The target was a DUF2489 domain-containing protein from Sphingomonas, possibly a single domain of it, with this sequence: MSELHDLHAQLLQMLDELEELTKRPSPDEAALASVRYRLTRTSSARRRLVDALCVECKRVLSEEDAASLYALHDTNTAAMTASSEHIVTWSLREIVKNWPGYCQASQALRGSMRAQIEAEKAVLYRHL

The starting design was a minibinder of 63 residues: MSRAEKVRAKRRELDRIVREIDRAKGAGDKALEEALILFFFYVKNPDPEDKAQARRLLQEVMQ

In silico complex, binder last:
Amino acid sequence: MSELHDLHAQLLQMLDELEELTKRPSPDEAALASVRYRLTRTSSARRRLVDALCVECKRVLSEEDAASLYALHDTNTAAMTASSEHIVTWSLREIVKNWPGYCQASQALRGSMRAQIEAEKAVLYRHL
Amino acid sequence: MSRAEKVRAKRRELDRIVREIDRAKGAGDKALEEALILFFFYVKNPDPEDKAQARRLLQEVMQ
Repeated sequence: MSELHDLHAQLLQMLDELEELTKRPSPDEAALASVRYRLTRTSSARRRLVDALCVECKRVLSEEDAASLYALHDTNTAAMTASSEHIVTWSLREIVKNWPGYCQASQALRGSMRAQIEAEKAVLYRHL
Repeated sequence: MSRAEKVRAKRRELDRIVREIDRAKGAGDKALEEALILFFFYVKNPDPEDKAQARRLLQEVMQ
């Protein structure tokens, strides 16, 4: 199993943990801070690894396969921007102040992160 | 200070906080770990209310 498989498994577990916290009627601030921190750190590691893998794979693949890698890189960059904006918008104070709004925004970001993971599996796993 | 210098300074501060969080976690000091995570988010998203809360938690743990 590659490092990317491990990071994906960790991220999916953290997304499940965050999802469970958002199903509660009120925010658990300590648990939210902990899982959001772990997601931030692990997602950064995943992004750096995907960028490195895309560079490495482009050197040895057909032009068609390389196009998929370029598309994945662009999507990864957009996902990073969206995640950064989410964190800036949703301080712990804002989460407590508007719990339903946070839960809705969190669900959208988690869906986007799950979709990004699936895209990375589809493009990269056959080369690992 | 330029925009680029401010970004680099912020990144260095976040990296330092991450190392402190890792140390607190390795030591089993959960109260310090929690306070440092709140401080991490303050540095990343400086909201005055979050800063005050993080400072209060750090003061309680450091006694």

The site lay mainly on two helical stretches of the target, one carrying A33, R36, Y37 and R41 and the other I87, V88 and L92. The binder met the first with V18 and I21 from its helix 1 and I37, F40 and F41 from its helix 2. The end of helix 2 and the following loop lay against the second. Every structure and effect below was computed, and none was confirmed by experiment. Each variant was made from the working design, the best one up to that point, and compared with it.

## Variant 1: P48→Q

The binder's P48 sat in the loop after helix 2 and had no consistent contact with the target. In comparison to the working design, the binder carrying P48→Q showed about the same predicted affinity, and the mutation was not kept.

Q48 rested against the target's S91, while the binder's N45 lost its hydrogen bonds to the backbone of the target's I87 and V88. These changes may have offset each other, or both may have mattered little.

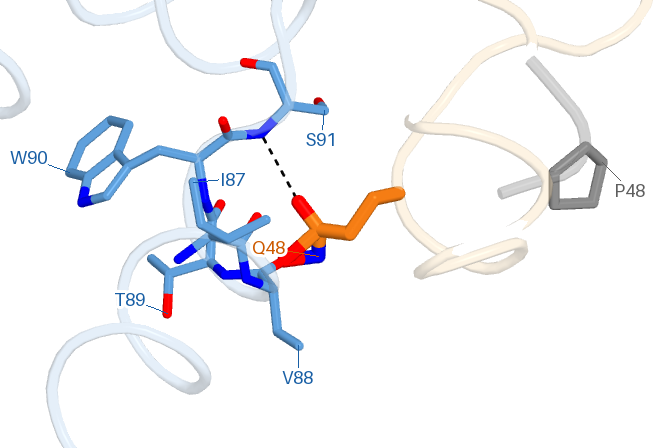
P48→Q near target residues I87 to S91, with the old binder overlaid on the new pose, the old side chain in gray, the new in orange and target residues in blue. Throughout, dashed lines are the polar contacts of just the one model drawn; the description keeps to bonds found in a majority of the models.

## Variant 2: F40→E

On helix 2, the binder's F40 packed against the target's Y37. With F40→E, binding was expected to fall sharply, and the working design stood.

The variant could not be placed on the target with confidence. Glutamate is charged and costly to remove from water, so it was probably a poor substitute for a nonpolar ring beside tyrosine.

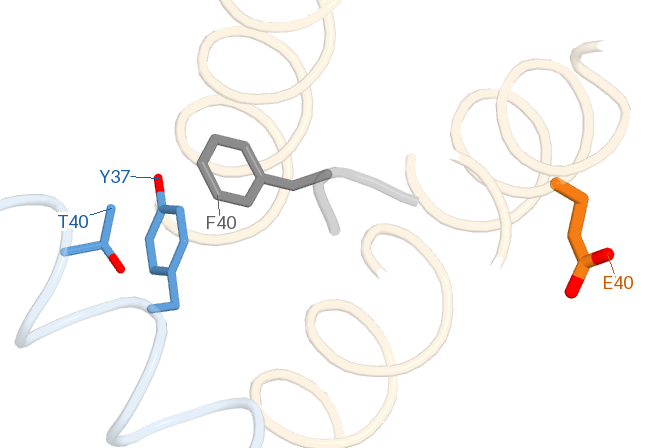
F40→E with the target's Y37 and T40, the variant overlaid on the earlier pose.

## Variant 3: F40→I

The same binder ring beside the target's Y37 was next exchanged for a branched aliphatic side chain. F40→I greatly weakened predicted binding and was dropped.

Again no reliable binding mode emerged. Since isoleucine is itself nonpolar, the two results suggested that the position needed the reach or flat face of phenylalanine as well as its hydrophobicity.

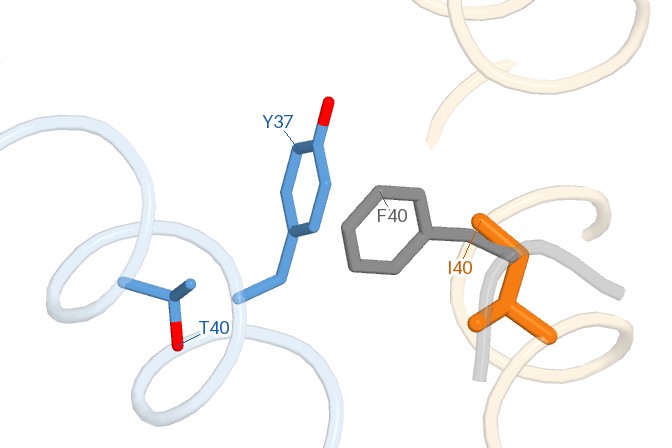
F40→I with the target's Y37 and T40.

## Variant 4: I21→E

The binder's I21 reached the target's Y37 from helix 1. Compared with the working design, the binder carrying I21→E showed a large loss of predicted affinity and was set aside.

Its position on the target was uncertain. A carboxylate here would have interrupted the nonpolar surface that the binder presented to the tyrosine.

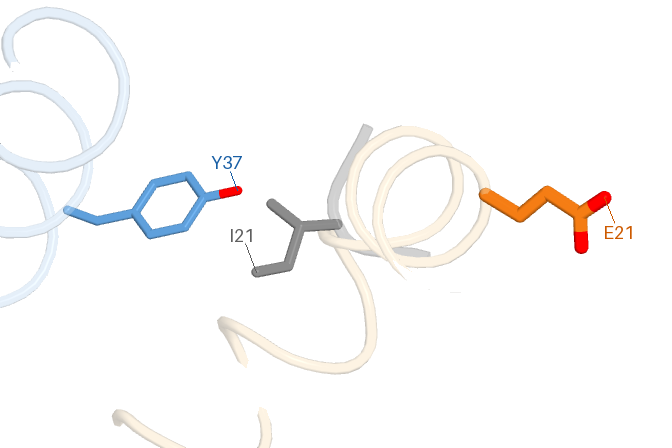
I21→E with the target's Y37, the variant overlaid on the earlier pose.

## Variant 5: N45→Q

The binder's loop residue N45 touched the target's V88 and hydrogen-bonded to the backbone of I87 and V88. With N45→Q, binding was expected to increase greatly, and this variant became the working design.

Q45 lay against the target's S91 instead. On helix 2, the binder's L38 now touched the target's E29, Y42 hydrogen-bonded to that same glutamate, and F41 reached the target's L92. Glutamine is only one methylene longer than asparagine, but giving up the old backbone contacts may have let helix 2 settle more favorably.

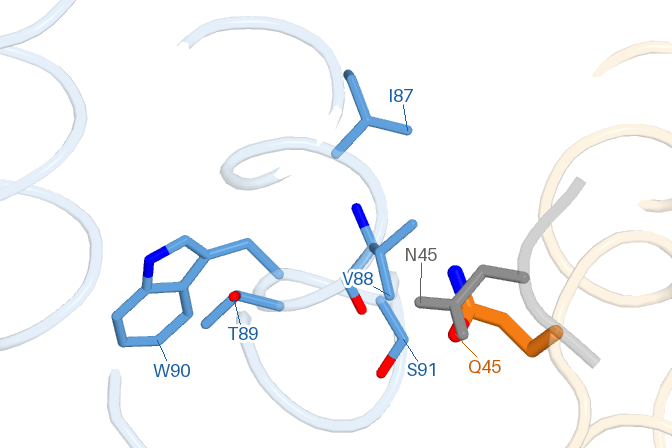
N45→Q with target residues I87 to S91.

## Variant 6: I37→Q

The binder's I37, on helix 2, packed against the target's A33 and Y37. I37→Q severely weakened modelled binding and was not retained.

No trustworthy complex was obtained. A methyl group and an aromatic ring offer an amide few hydrogen bonds, which may have made glutamine hard to bury there.

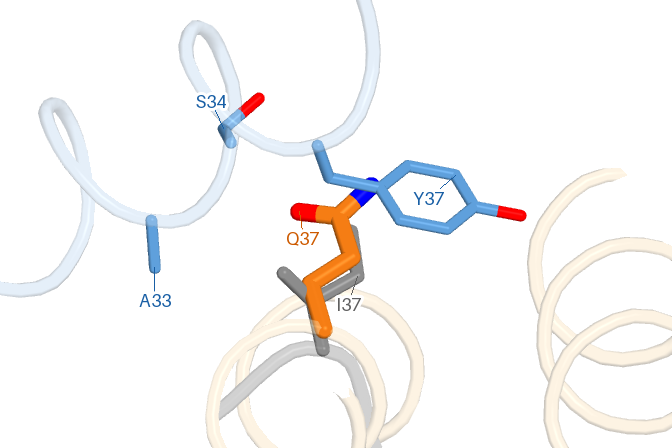
I37→Q with the target's A33, S34 and Y37.

## Variant 7: I21→V

This mutation shortened the binder's I21, a partner of the target's Y37, by one carbon. Relative to the working design, the binder carrying I21→V showed far lower computed affinity and was discarded.

V21 still touched the tyrosine, and the binder's F40 gained the target's T40. However, the binder's E34, L38 and F41 lost the target's A30, E29 and L92, respectively. The smaller side chain may have changed how helix 2 was seated.

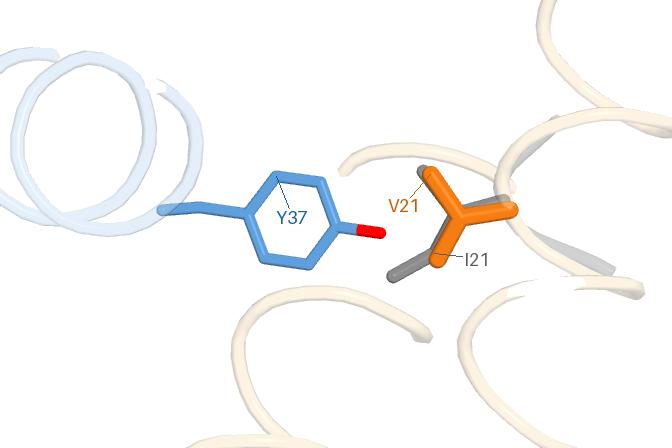
I21→V with the target's Y37.

## Variant 8: K44→F

At the end of helix 2, the binder's K44 only grazed the target's I87. With K44→F, binding was expected to increase, and the mutation joined Q45 in the working design.

The binder shifted on the target. F44 packed against the target's V88, as did the binder's P46 and, from helix 3, K51 and A54. The binder's E34 left the target's A30, Q45 left S91, and D47 lost a salt bridge to R93. Enclosing the valine in nonpolar surface apparently outweighed those losses.

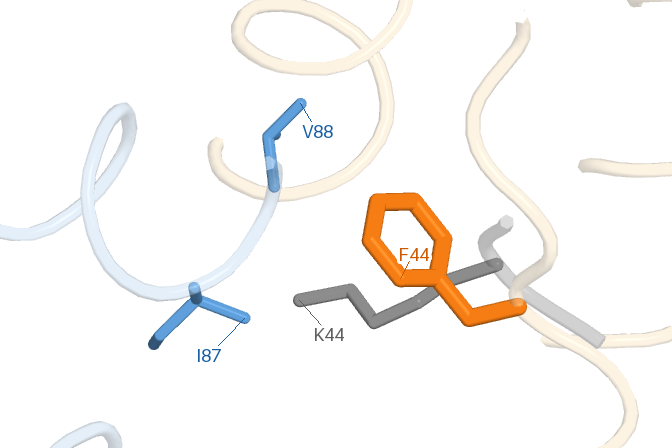
K44→F with the target's I87 and V88.

## Variant 9: I21→V

In the shifted complex, the binder's I21 still lay against the target's Y37, and valine was tried again. I21→V strongly weakened predicted binding, leaving the working design as it was.

This time the binder had no dependable placement. The missing carbon seemed to matter in both backgrounds.

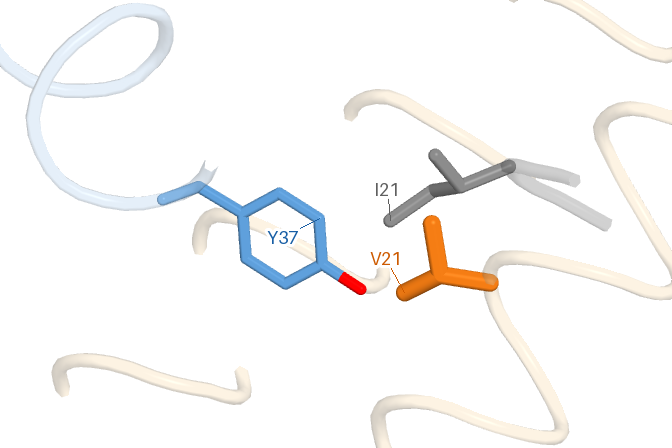
I21→V with the target's Y37, in the binder carrying F44.

## Variant 10: F41→Y

The binder's F41 packed among the target's A33, R36, Y37 and L92, bridging both stretches of the site. Against the working design, the binder carrying F41→Y showed a steep drop in predicted affinity and was not kept.

The complex could not be modelled confidently. Tyrosine adds only a hydroxyl, which may have lacked either room or a hydrogen-bonding partner in these close surroundings.

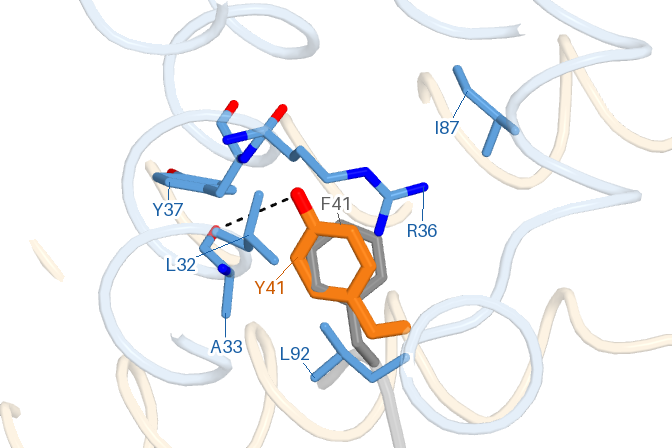
F41→Y with the target's L32, A33, R36, Y37, I87 and L92.

## Variant 11: F41→M

The binder's F41, amid the target's A33, R36, Y37 and L92, was next replaced with a flexible nonpolar chain. With F41→M, binding was expected to decrease greatly, and phenylalanine stayed.

No well-defined arrangement resulted. Taken with the tyrosine variant, this pointed to a space suited to a rigid, unsubstituted ring.

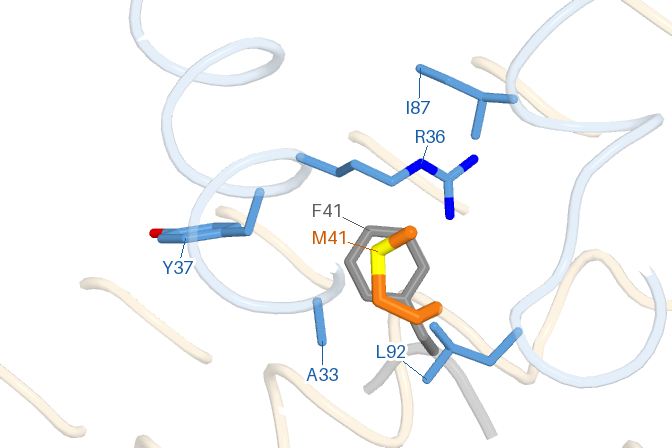
F41→M with the target's A33, R36, Y37, I87 and L92.

## Variant 12: V18→L

On helix 1, the binder's V18 made only marginal contact with the target's Y37 and R41. V18→L greatly weakened computed binding and was dropped.

The variant's placement was unreliable, and such light contacts did not explain so large an effect. Leucine may have crowded the target or the binder's own helices.

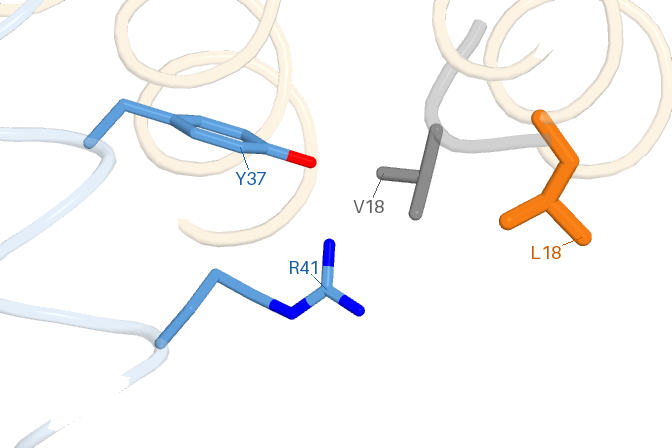
V18→L with the target's Y37 and R41, the variant overlaid on the earlier pose.

## Variant 13: I37→V

The binder's I37 by now touched the target's S34 as well as A33 and Y37. In comparison to the working design, the binder carrying I37→V showed a large loss of predicted affinity and was set aside.

V37 kept the target's A33 and Y37 but did not reach S34, and the binder's F44 came away from the target's V88. A small gap at one position may thus have loosened packing two turns along the helix.

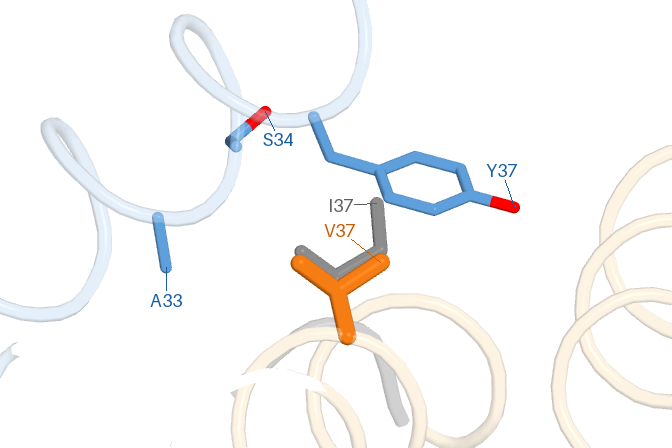
I37→V with the target's A33, S34 and Y37.

## Variant 14: I21→Y

Here an aromatic ring replaced the binder's I21 next to the target's Y37. With I21→Y, binding was expected to fall far below that of the working design, which was retained.

No convincing binding mode was found. Aromatic rings often pack well together, but a second tyrosine was probably too bulky for this space.

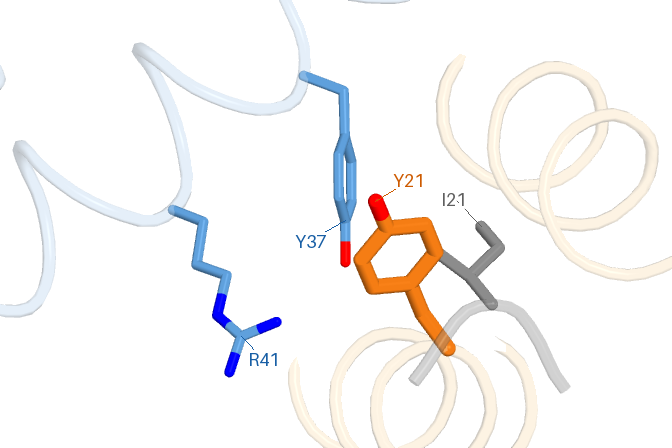
I21→Y with the target's Y37 and R41.

## Variant 15: I37→M

Methionine offered a longer, unbranched alternative to the binder's I37 against the target's A33, S34 and Y37. I37→M severely weakened predicted binding and was discarded.

The binder's position was again uncertain. As neither valine nor methionine could stand in, the particular shape of isoleucine seemed to count along with its nonpolar character.

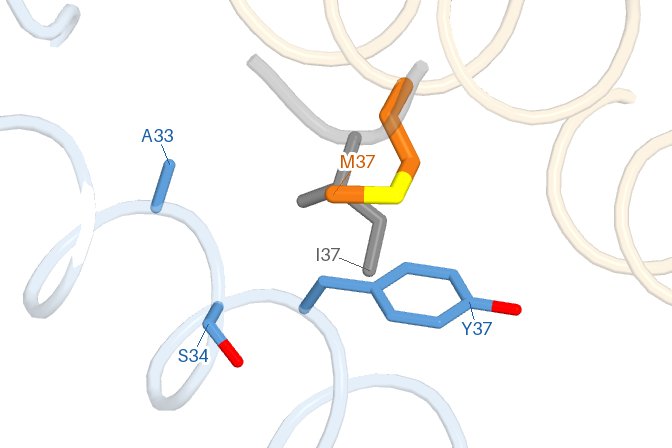
I37→M with the target's A33, S34 and Y37.

## Variant 16: I37→Q

Glutamine was retried at the binder's I37, on the target's A33, S34 and Y37, now with F44 present. Compared with the working design, the binder carrying I37→Q showed much lower modelled affinity and was not kept.

The binder moved, and Q37 touched only the target's Y37. The binder's F40 gained the target's T40, Q45 regained S91, and D47 restored its salt bridge to R93. Helix 3, however, lost contacts: K51 and A54 left the target's V88, and R55 left S84. The amide probably could not hold the seating that isoleucine supported.

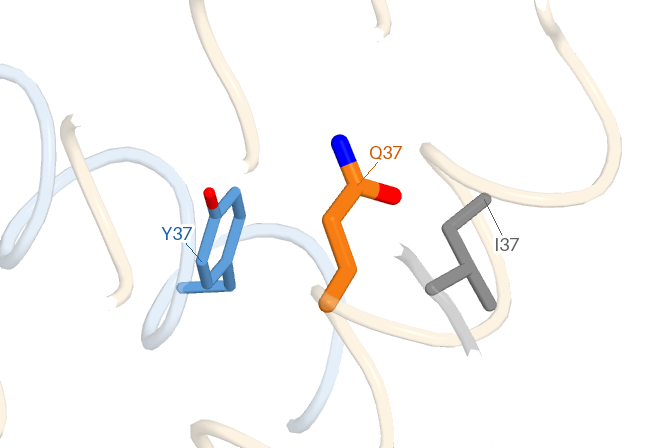
I37→Q with the target's Y37, the old binder overlaid on the new pose.

## Variant 17: I21→L

This mutation replaced the binder's I21, on the target's Y37, with its isomer. With I21→L, binding was expected to decrease sharply, and isoleucine remained.

The variant could not be positioned reliably. Leucine matches isoleucine in size but branches one carbon farther from the backbone. Together with glutamate, valine and tyrosine, it suggested a demand for a closely fitting nonpolar shape.

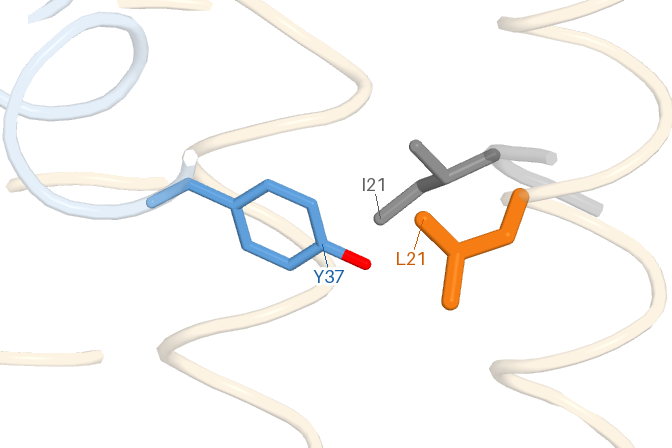
I21→L with the target's Y37, the variant overlaid on the earlier pose.

## Variant 18: R55→M

On helix 3, the binder's R55 lay against the target's S84 and E85 and formed a salt bridge with the latter. R55→M strengthened predicted binding and was carried into the working design.

M55 packed against the target's T81, S84, E85 and V88. The binder's L38 gained the target's A30 and A33, and K51 hydrogen-bonded to the target's T89, although the binder's Y42 left L92. Surface salt bridges often contribute little because water competes for both charges, so broader packing plausibly more than repaid the lost ion pair.

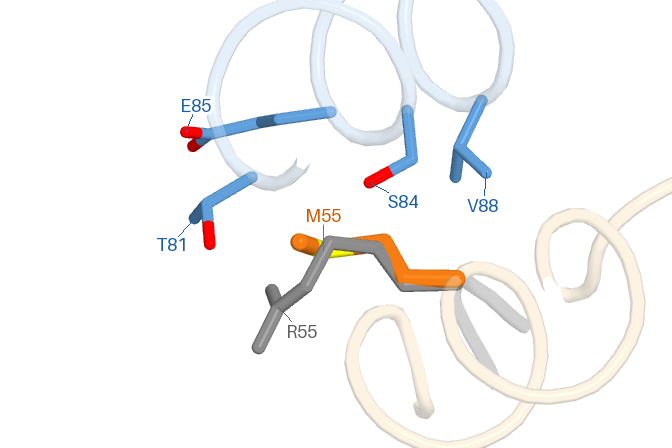
R55→M with the target's T81, S84, E85 and V88.

## Variant 19: P46→D

The binder's loop residue P46 rested on the target's V88. Relative to the working design, the binder carrying P46→D showed essentially no change in predicted affinity, and proline was retained.

D46 had no lasting target contact. The binder's Q45 touched the target's S91 and hydrogen-bonded to the backbone of L92, while the binder's K51 traded the target's V88 and T89 for E85. The loop and its neighbors appeared to have alternative contacts of similar value.

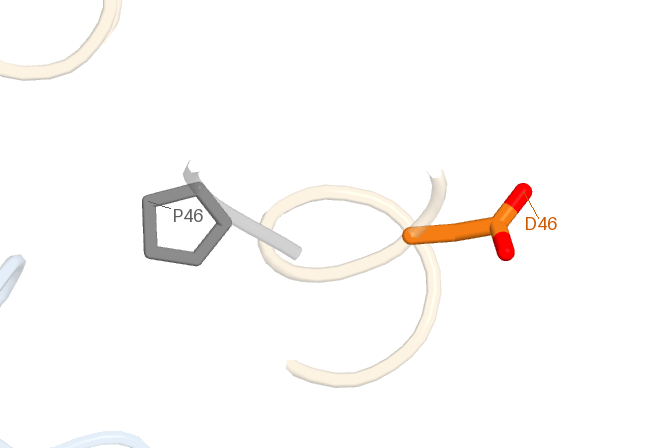
P46→D, with the old binder overlaid on the new pose and no target residue close enough to be drawn.

## The resulting design

The best design carried K44→F/N45→Q/R55→M. Its interface was modelled with confidence, and it was predicted to bind far better than the starting design. Its sequence was: MSRAEKVRAKRRELDRIVREIDRAKGAGDKALEEALILFFFYVFQPDPEDKAQAMRLLQEVMQ

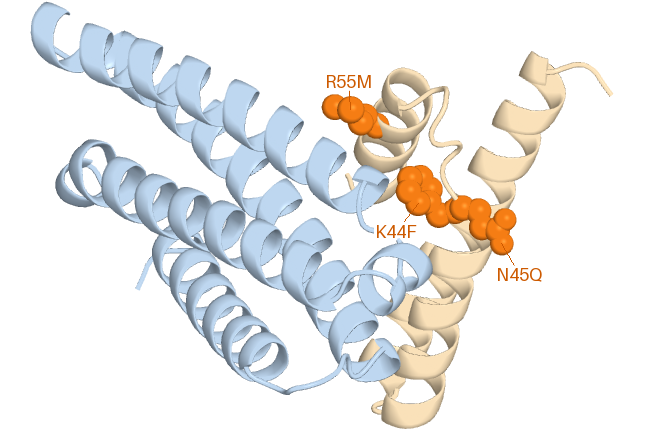
The final complex, with the target in pale blue, the binder in pale orange and the side chains that differ from the start as orange spheres.

## What the predictions favored

Above all, the predictions favored a closely fitted nonpolar cluster around the target's Y37 and neighboring A33 and S34. This called for isoleucine at binder positions 21 and 37 and phenylalanine at 40 and 41. Charged and polar replacements were disfavored, but so were conservative changes in length, branching or ring substitution. Nearby, valine was preferred to leucine at 18.

The target's V88 formed a second center, where the predictions favored nonpolar packing over positive charge: phenylalanine at binder position 44 and methionine at 55, even at the cost of salt bridges. Helix 3 extended this surface, with L58 on the target's S84 and I87, Q59 on M80 and S84, and M62 on Y37, T40 and R41. The binder's D22 also formed a salt bridge with the target's R41, but none of these four positions was varied.

In the binder's loop, glutamine was strongly preferred to asparagine at 45, although it had no steady target contact in the final complex, and positions 46 and 48 each tolerated the polar residue tried. The computed results thus favored leaving the cluster around the target's Y37 intact and making changes in the loop and around the target's V88.